Q: A phenylalanine sits near the start of a helix in the target, a DUF2164 domain-containing protein from Propionispora. How does this antibody Fv meet it?

Target: MQDIQLEKAVRQEIMGYLKEFFSKERDEELSDFQADMILDFVIKKIGPHLYNQALSDAHALMSKKIEDIYSLEKRISIKGNG

Starting design: VH: QVQLQQSDAELVKPGASVKISCKASGYTFTSEFMHWVKQKPEQGLEWIGYINPSNGNTKYNEKFKGKATLTADKSSSTAYMQLNSLTSEDSAVYFCKMERGNYWGQGTTLTVSS VL: DIVMTQSQKFMSTSLGNRVSVTCKASQNILEFIAWFQQKPGQSPKTLIYSADKRVSGVPDRFTGSGSGTDFTLTINNVQSEDLAEYFCQQTFLSPRTFGGGTKLEIK

Modelled complex:
């Protein structure tokens, strides 16, 4: 499995969320270094679980759409022998 | 190229105050938290707290609240730690440390002698 | 406060050997631990952060491992300059407490 990679801008946005959470909920200011470390931990330990759940959901949707293709099926009359 | 230069050793009397400086160079001073650590022989290392130089916000080990006051001067790229009401228990080597990487000051020895 | 315990205060080894310095946390700190080296008369030097990430410039013979409560600093191919005291520090919760240190002697 490929490592989950986030673009720099997305990383910065998420680090902002982490800083806000710690400020509000734990009365603690996170440094950029701490936020980086926490985000790396989340990507490493939580990321694959979220990724795989999203993949499972997508597979279920596509499977349902594939079954719906048979609603387009034309009846074919086969004249058998008797 | 990153350097943290601390002020010289201090010999002081009990009850006095001292202000230890840590001048940073080679990086953007406001981009990293500055930590302070106390080291006594036989008692090891103790984390005192940190300061965010960009806004002056601090966090202290509860043990050092009221004993230590951390400040930072952006214009001189210098962090300071003031220690108040000194006793012999405050005799130690004090280090500043940039949070990221391997950048420690050289240490400042404080001797409190009655 | 989280107590960091380094059960061996002294260790001896020979050049070229492999040694492991251990550190145990009193509660789960995930992977938020750092390792430091301090040579006599010098300030500490950061070796490892986040359990297994080497600080730039640290030789790759230094490796960190562990998660949760049990952590190890391993020094492969011990060199004479590795004569030092080694400390762990948890960086999970304030106050960021240190272990008591392990002094490595080289015969």
């Amino acid at each position: 499995m490929q490592d989950i990679q986030l673009e720099k801008a997305v990383r910065q946005e998420i680090m902002g969320y982490l800083k806000e959470f710690f400020s509000k909920e734990r009365d603690e200011e996170l440094s950029d270094f701490q936020a980086d470390m926490i985000l790396d931990f989340v990507i490493k330990k939580i990321g694959p679980h979220l990724y795989n759940q999203a993949l499972s959901d997508a597979h279920a949707l596509m499977s349902k759409k594939i079954e719906d293709i048979y609603s387009l099926e034309k009846r074919i009359s086969i004249k058998g022998n008797g | 190229q990153v350097q943290l230069q601390q002020s010289d050793a201090e010999l002081v009397k009990p009850g006095a105050s001292v202000k230890i400086s840590c001048k940073a160079s080679g990086y953007t001073f406001t981009s990293e938290f500055m930590h302070w650590v106390k080291q006594k022989p036989e008692q090891g290392l103790e984390w005192i707290g940190y300061i965010n130089p960009s806004n002056g916000n601090t966090k202290y080990n509860e043990k050092f609240k009221g004993k230590a006051t951390l400040t930072a001067d952006k214009s001189s790229s210098t962090a300071y730690m003031q220690l108040n009401s000194l006793t012999s228990e405050d005799s130690a080597v004090y280090f500043c440390k940039m949070e990221r990487g391997n950048y420690w000051g050289q240490g400042t020895t404080l001797t409190v002698s009655s | 406060d989280i107590v960091m315990t380094q059960s061996q205060k002294f260790m001896s080894t020979s050049l070229g050997n492999r040694v492991s310095v251990t550190c145990k946390a009193s509660q789960n700190i995930l992977e938020f631990i750092a390792w430091f080296q301090q040579k006599p008369g010098q300030s500490p030097k950061t070796l490892i952060y986040s359990a297994d990430k080497r600080v730039s410039g640290v030789p790759d013979r230094f490796t960190g491992s562990g998660s949760g409560t049990d952590f190890t600093l391993t020094i492969n191919n011990v060199q004479s300059e590795d004569l030092a005291e080694y400390f762990c520090q948890q960086t999970f919760l304030s106050p960021r407490t240190f272990g008591g240190g392990t002094k490595l002697e080289i015969k």

A: Both chains pack against that residue, Phe33. The heavy chain also grips the preceding loop around Glu29, while the light chain follows the helix past Met37 and Phe41. H: and L: mark antibody residues, target residues have no prefix, and numbering is sequential along each chain. All structures and binding outcomes here are computational estimates, not measurements.

Q: Each variant is compared with the parent sequence, the best design so far. What comes of H:Asn57 to Ser with L:Lys53 to Arg?

A: Predicted binding is about the same, so the parent stays. In CDR-H2, serine keeps asparagine's hydrogen bond to Glu29. In CDR-L2, arginine only grazes Asp40, where lysine forms a salt bridge, suggesting that this bridge is dispensable.

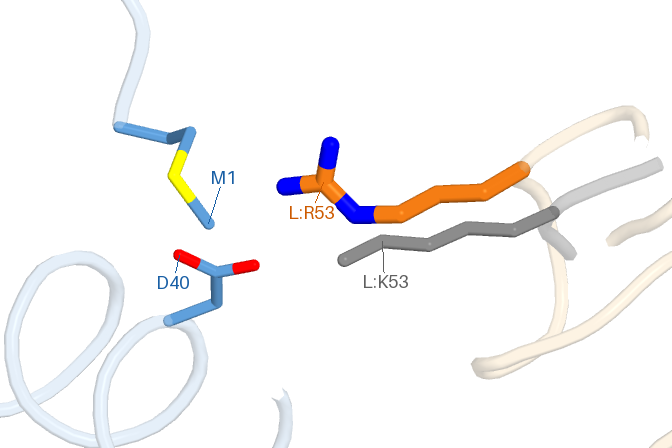
L:Lys53 to Arg near Asp40, with the old side chain gray, the new one orange and target residues blue. The close-ups each come from a single predicted structure, whose polar contacts are dashed; the description keeps to bonds found in a majority of the models.

Q: What about H:Phe33 to Thr, in CDR-H1?

A: The score is essentially level, and the parent is retained. Phenylalanine covers Glu29, Leu30 and Ser31, whereas threonine reaches only Ser31. H:Glu99 loses its hydrogen bond to Ser31, but H:Glu32 gains one, and H:Ser31 bonds backbone to backbone with Asp32. These new contacts may offset the losses.

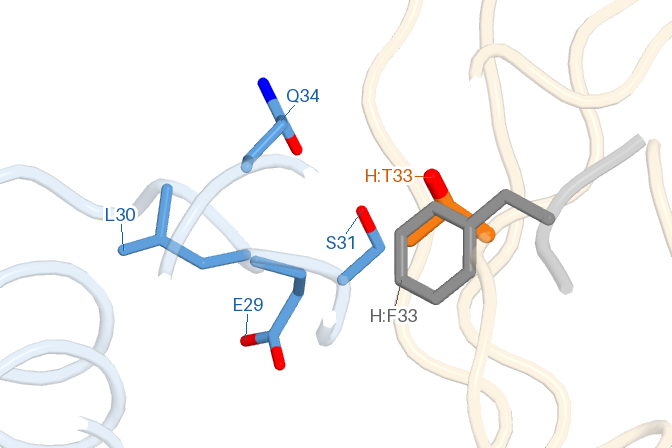
H:Phe33 to Thr beside Glu29, Leu30 and Ser31.

Q: And H:Glu99 to Met with L:Phe32 to Leu?

A: This variant is predicted to bind far worse, with no reliable placement on the target. In the parent, H:Glu99 of CDR-H3 hydrogen-bonds to Ser31 and packs against Phe33, while L:Phe32 of CDR-L1 covers Met37, Ile38 and Phe41. Methionine lacks the carboxylate and leucine the broad ring, so either could be responsible.

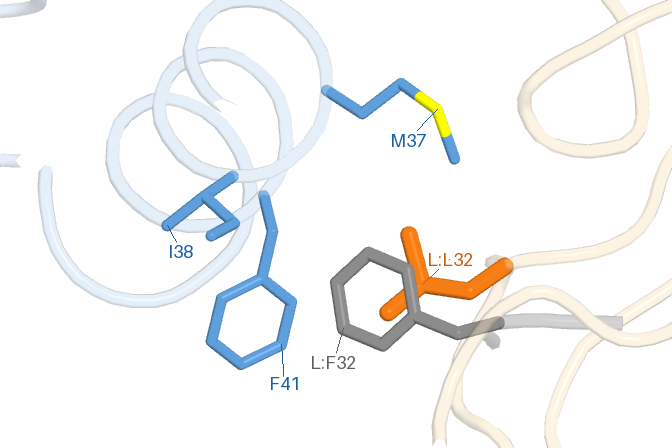
L:Phe32 to Leu beside Met37, Ile38 and Phe41.

Q: Suppose the mutations are H:Glu99 to Gly and L:Phe32 to Lys.

A: Predicted binding is much weaker, and the binding geometry is again uncertain. Glycine removes the side chain that bonds to Ser31, and lysine brings a charge to a hydrophobic patch. Both are plausible costs.

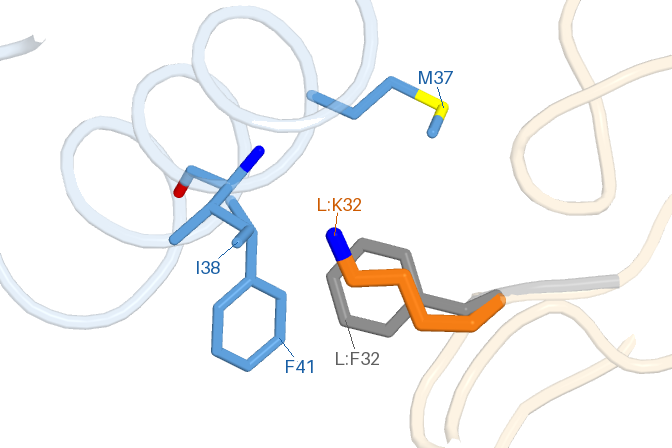
L:Phe32 to Lys near Met37, Ile38 and Phe41, with the variant laid onto the earlier design's pose.

Q: How does H:Phe33 to Ser fare with L:Leu30 to Ile?

A: It is far inferior by the score and yields no trustworthy arrangement. Serine gives up the ring lying on the target loop, and isoleucine reshapes a CDR-L1 side chain that packs against Phe41. Since threonine is tolerated at H:33, ring loss alone is an incomplete explanation.

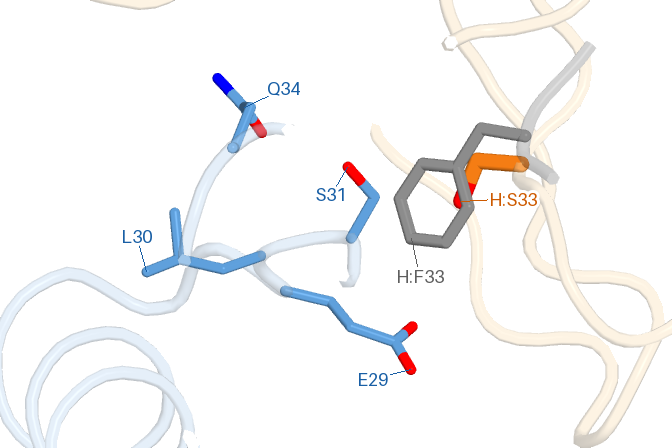
H:Phe33 to Ser beside Glu29, Leu30 and Ser31.

Q: What happens with H:Asn52 to Gln and L:Tyr49 to Lys?

A: The pair is predicted to bind much worse, and the complex cannot be modelled confidently. H:Asn52 normally hydrogen-bonds to Glu29, and the framework residue L:Tyr49 rests against Phe33. A longer amide may miss its partner, and lysine may replace aromatic packing poorly.

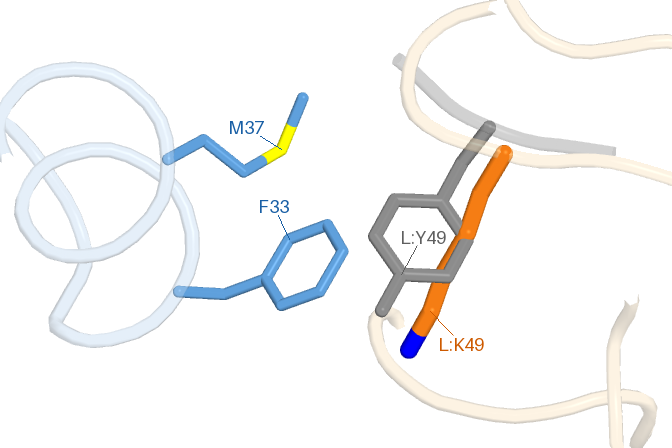
L:Tyr49 to Lys near Phe33 and Met37.

Q: And L:Ser94 to Tyr, in CDR-L3?

A: Predicted binding is stronger, and this becomes the parent sequence. Serine scarcely reaches Glu28, whereas tyrosine packs against it and hydrogen-bonds to Gln34. The added reach apparently outweighs the loss of a hydrogen bond from H:Tyr50 to the Glu29 backbone.

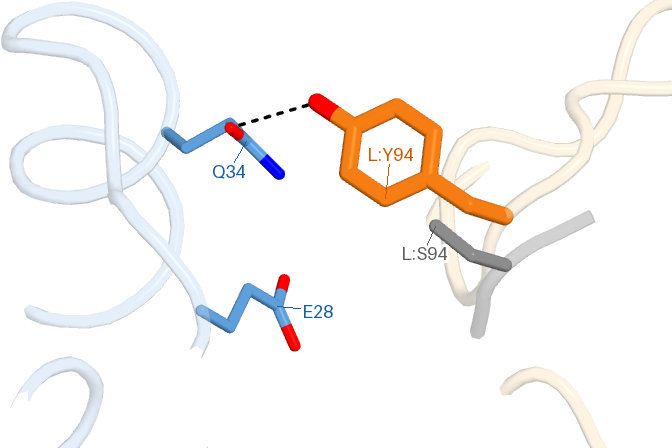
L:Ser94 to Tyr beside Glu28 and Gln34.

Q: What does H:Asn102 to Asp with L:Ser50 to Leu do?

A: The variant is superior by the score, and both mutations carry forward. H:102 in CDR-H3 has no persistent target contact either way. In CDR-L2, serine brushes Met37, while leucine also brushes Asp40 and Phe41.

The larger changes lie elsewhere. Salt bridges form from L:Glu31 to Lys45 and from L:Asp52 to Lys44, and H:Glu99 gains a hydrogen bond to Gln34. Meanwhile, L:Lys53 loses its bridge to Asp40 and H:Phe33 leaves Leu30. The interface may settle differently, but neither mutation can be credited alone.

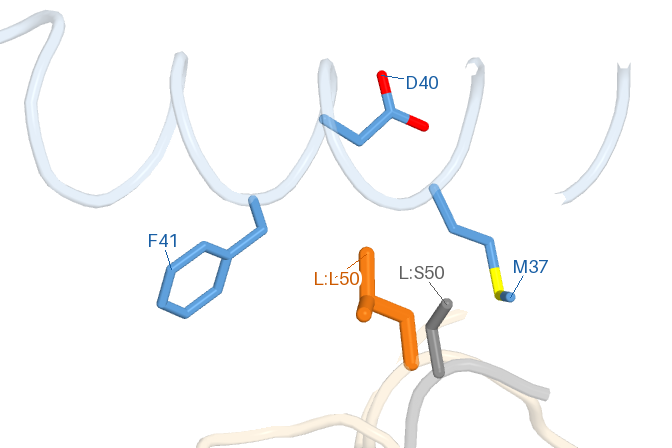
L:Ser50 to Leu beside Met37, Asp40 and Phe41.

Q: How about H:Glu32 to Tyr with H:Arg100 to Met?

A: It is predicted to bind worse, so the parent stands. Tyrosine packs against Phe33, which glutamate hardly touches. Methionine keeps arginine's packing on Phe33 but cannot keep its salt bridge to Asp36. The bond from H:Glu99 to Gln34 also disappears, as does packing of L:Phe32 on Met37 and L:Tyr49 on Phe33. The new aromatic contact seems insufficient compensation.

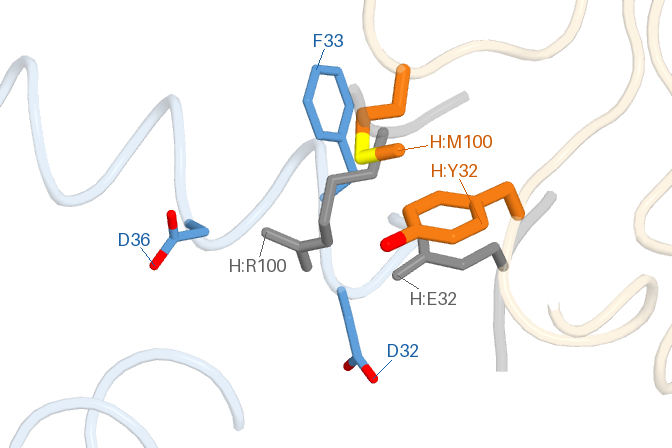
H:Arg100 to Met and H:Glu32 to Tyr near Asp32, Phe33 and Asp36.

Q: What if H:Glu99 to Asp accompanies L:Phe32 to Leu?

A: Predicted binding is far weaker. Aspartate retains the Ser31 bond and Phe33 packing, but the shorter side chain misses Gln34. Leucine makes no lasting contact where the ring spans Met37, Ile38 and Phe41. New packing of H:Phe33 on Leu30 and L:Leu50 on Phe41 does not rescue it. Lost helix coverage is a likely cost, though H:99 and L:32 never change separately.

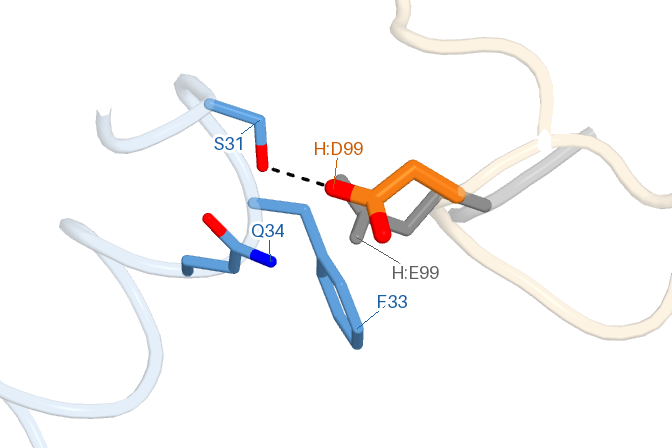
H:Glu99 to Asp beside Ser31, Phe33 and Gln34.

Q: And H:Asn52 to Gln with L:Tyr49 to Ala?

A: By the score, it is greatly inferior. Glutamine loses hold of Glu29, and so do H:Asn55, H:Asn57 and H:Phe33. Alanine only skims Met37, where the parent's tyrosine packs against both Met37 and Phe33. The loop grip and the helix packing suffer together, so the cause remains unresolved.

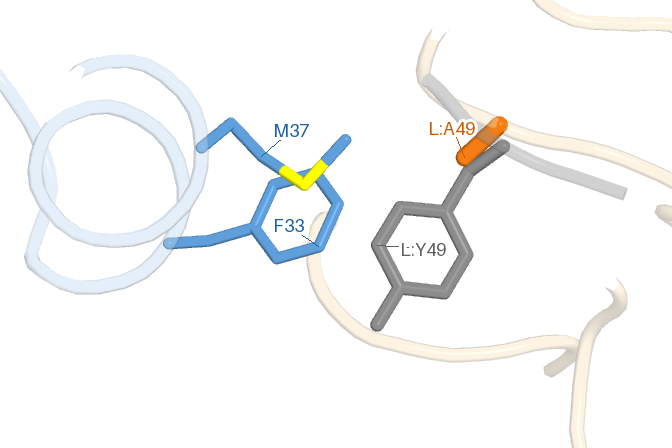
L:Tyr49 to Ala near Phe33 and Met37.

Q: What follows from L:Glu31 to Gln with L:Tyr94 to Leu?

A: The design is predicted to bind worse. Glutamine keeps the packing on Phe41 and rests against Lys45, but being neutral, it forfeits the salt bridges to Lys44 and Lys45. Leucine has no hydroxyl for Gln34 and makes no steady contact. Either loss could contribute.

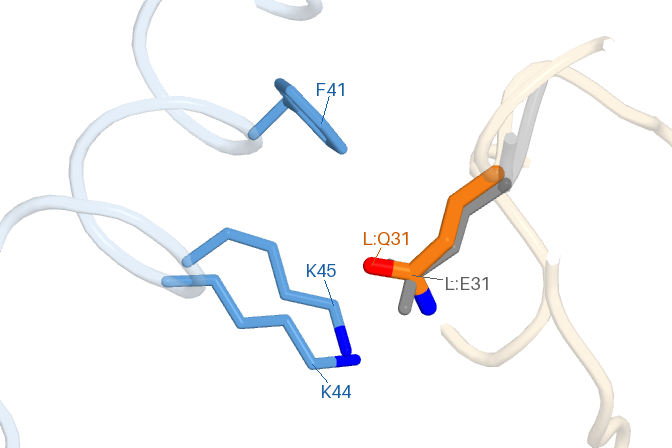
L:Glu31 to Gln beside Phe41, Lys44 and Lys45.

Q: And L:Tyr94 to Gln by itself?

A: Predicted binding is weaker, and tyrosine stays. Glutamine can form hydrogen bonds, yet it loses the one to Gln34 and finds no stable partner. Together with serine and leucine, this suggests that the position needs a polar tip held out on a long, rigid side chain.

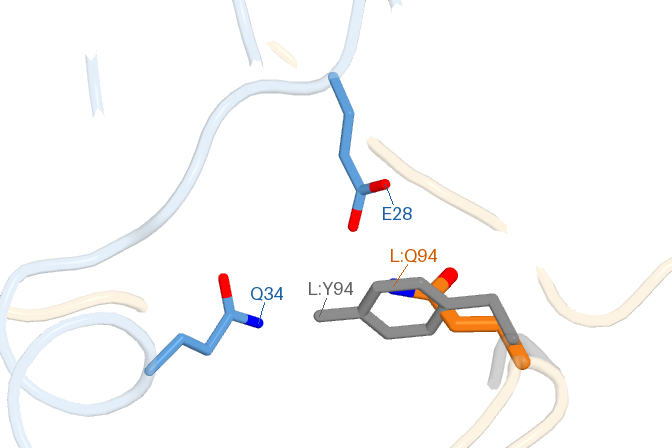
L:Tyr94 to Gln near Glu28 and Gln34.

Q: What comes of H:Phe33 to Trp with L:Thr91 to Gln?

A: This variant is predicted to bind better and becomes the parent. Tryptophan covers Leu30 as well as the Glu29 and Ser31 that the parent's phenylalanine reaches. In CDR-L3, threonine grazes Met37, and glutamine grazes Phe33 too. L:Lys53 regains its bridge to Asp40, while H:Asn52 stops packing on Glu29 but keeps its hydrogen bond. The broader ring plausibly helps, although its effect is not isolated.

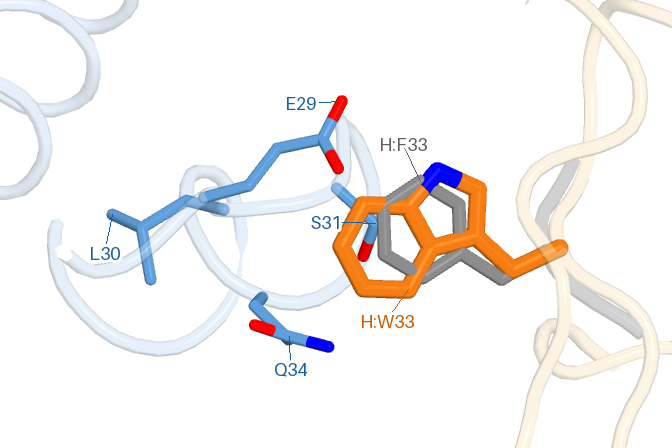
H:Phe33 to Trp beside Glu29, Leu30 and Ser31.

Q: How does L:Asp52 to Glu compare?

A: Predicted binding hardly changes, so aspartate is kept. The longer glutamate makes only glancing contact with Lys44 in place of a salt bridge, and L:Lys53 stops packing against Asp40. These contacts may contribute little, perhaps because L:Glu31 also pairs with Lys44.

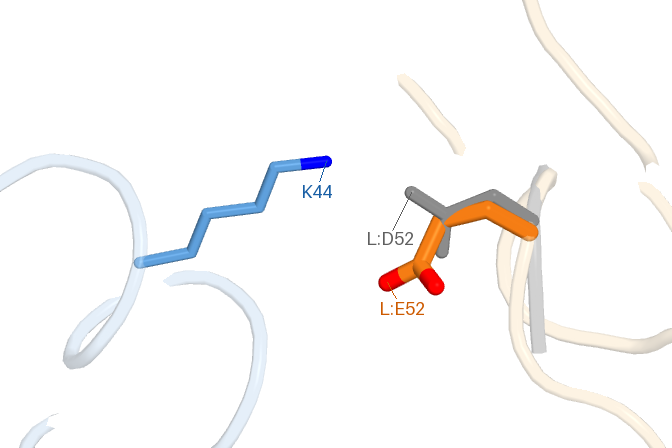
L:Asp52 to Glu beside Lys44.

Q: Which design is best overall?

A: It is the one combining H:Phe33 to Trp, H:Asn102 to Asp, L:Ser50 to Leu, L:Thr91 to Gln and L:Ser94 to Tyr. It is predicted to bind far better than the starting design, with moderate confidence in the modelled interface.

Final design: VH: QVQLQQSDAELVKPGASVKISCKASGYTFTSEWMHWVKQKPEQGLEWIGYINPSNGNTKYNEKFKGKATLTADKSSSTAYMQLNSLTSEDSAVYFCKMERGDYWGQGTTLTVSS VL: DIVMTQSQKFMSTSLGNRVSVTCKASQNILEFIAWFQQKPGQSPKTLIYLADKRVSGVPDRFTGSGSGTDFTLTINNVQSEDLAEYFCQQQFLYPRTFGGGTKLEIK

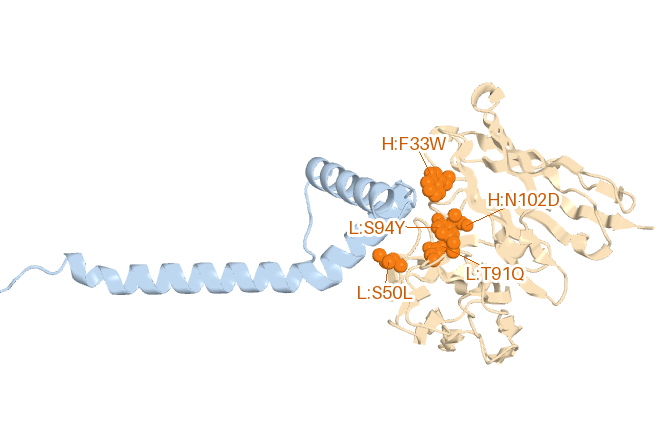
The whole final complex, with the target pale blue, the binder pale orange and side chains that differ from the start as orange spheres.

Q: What does this target want from a binder?

A: The predictions favor aromatic packing along the helix, with L:Phe32 on Met37, Ile38 and Phe41, and L:Tyr49 on Phe33 and Met37. Leucines at L:30 and L:50 fill in alongside. At the loop, they favor hydrogen-bond donors around Glu29 from H:52, H:55 and H:57. The best design lays tryptophan over this loop from H:33, though threonine can match phenylalanine there.

Polar contacts appear to need the right reach and charge: H:Glu99 for Ser31 and Gln34, L:Tyr94 for Gln34, H:Arg100 for Asp36, and L:Glu31 for Lys44 and Lys45. The salt bridges from L:52 and L:53 seem less important.

The predictions argue against replacing the rings at L:32 and L:49 with smaller or charged side chains, lengthening H:Asn52, altering H:Glu99, or neutralizing H:Arg100 and L:Glu31. Those warnings all rest on paired mutations, whereas the preference for tyrosine at L:94 rests on single changes.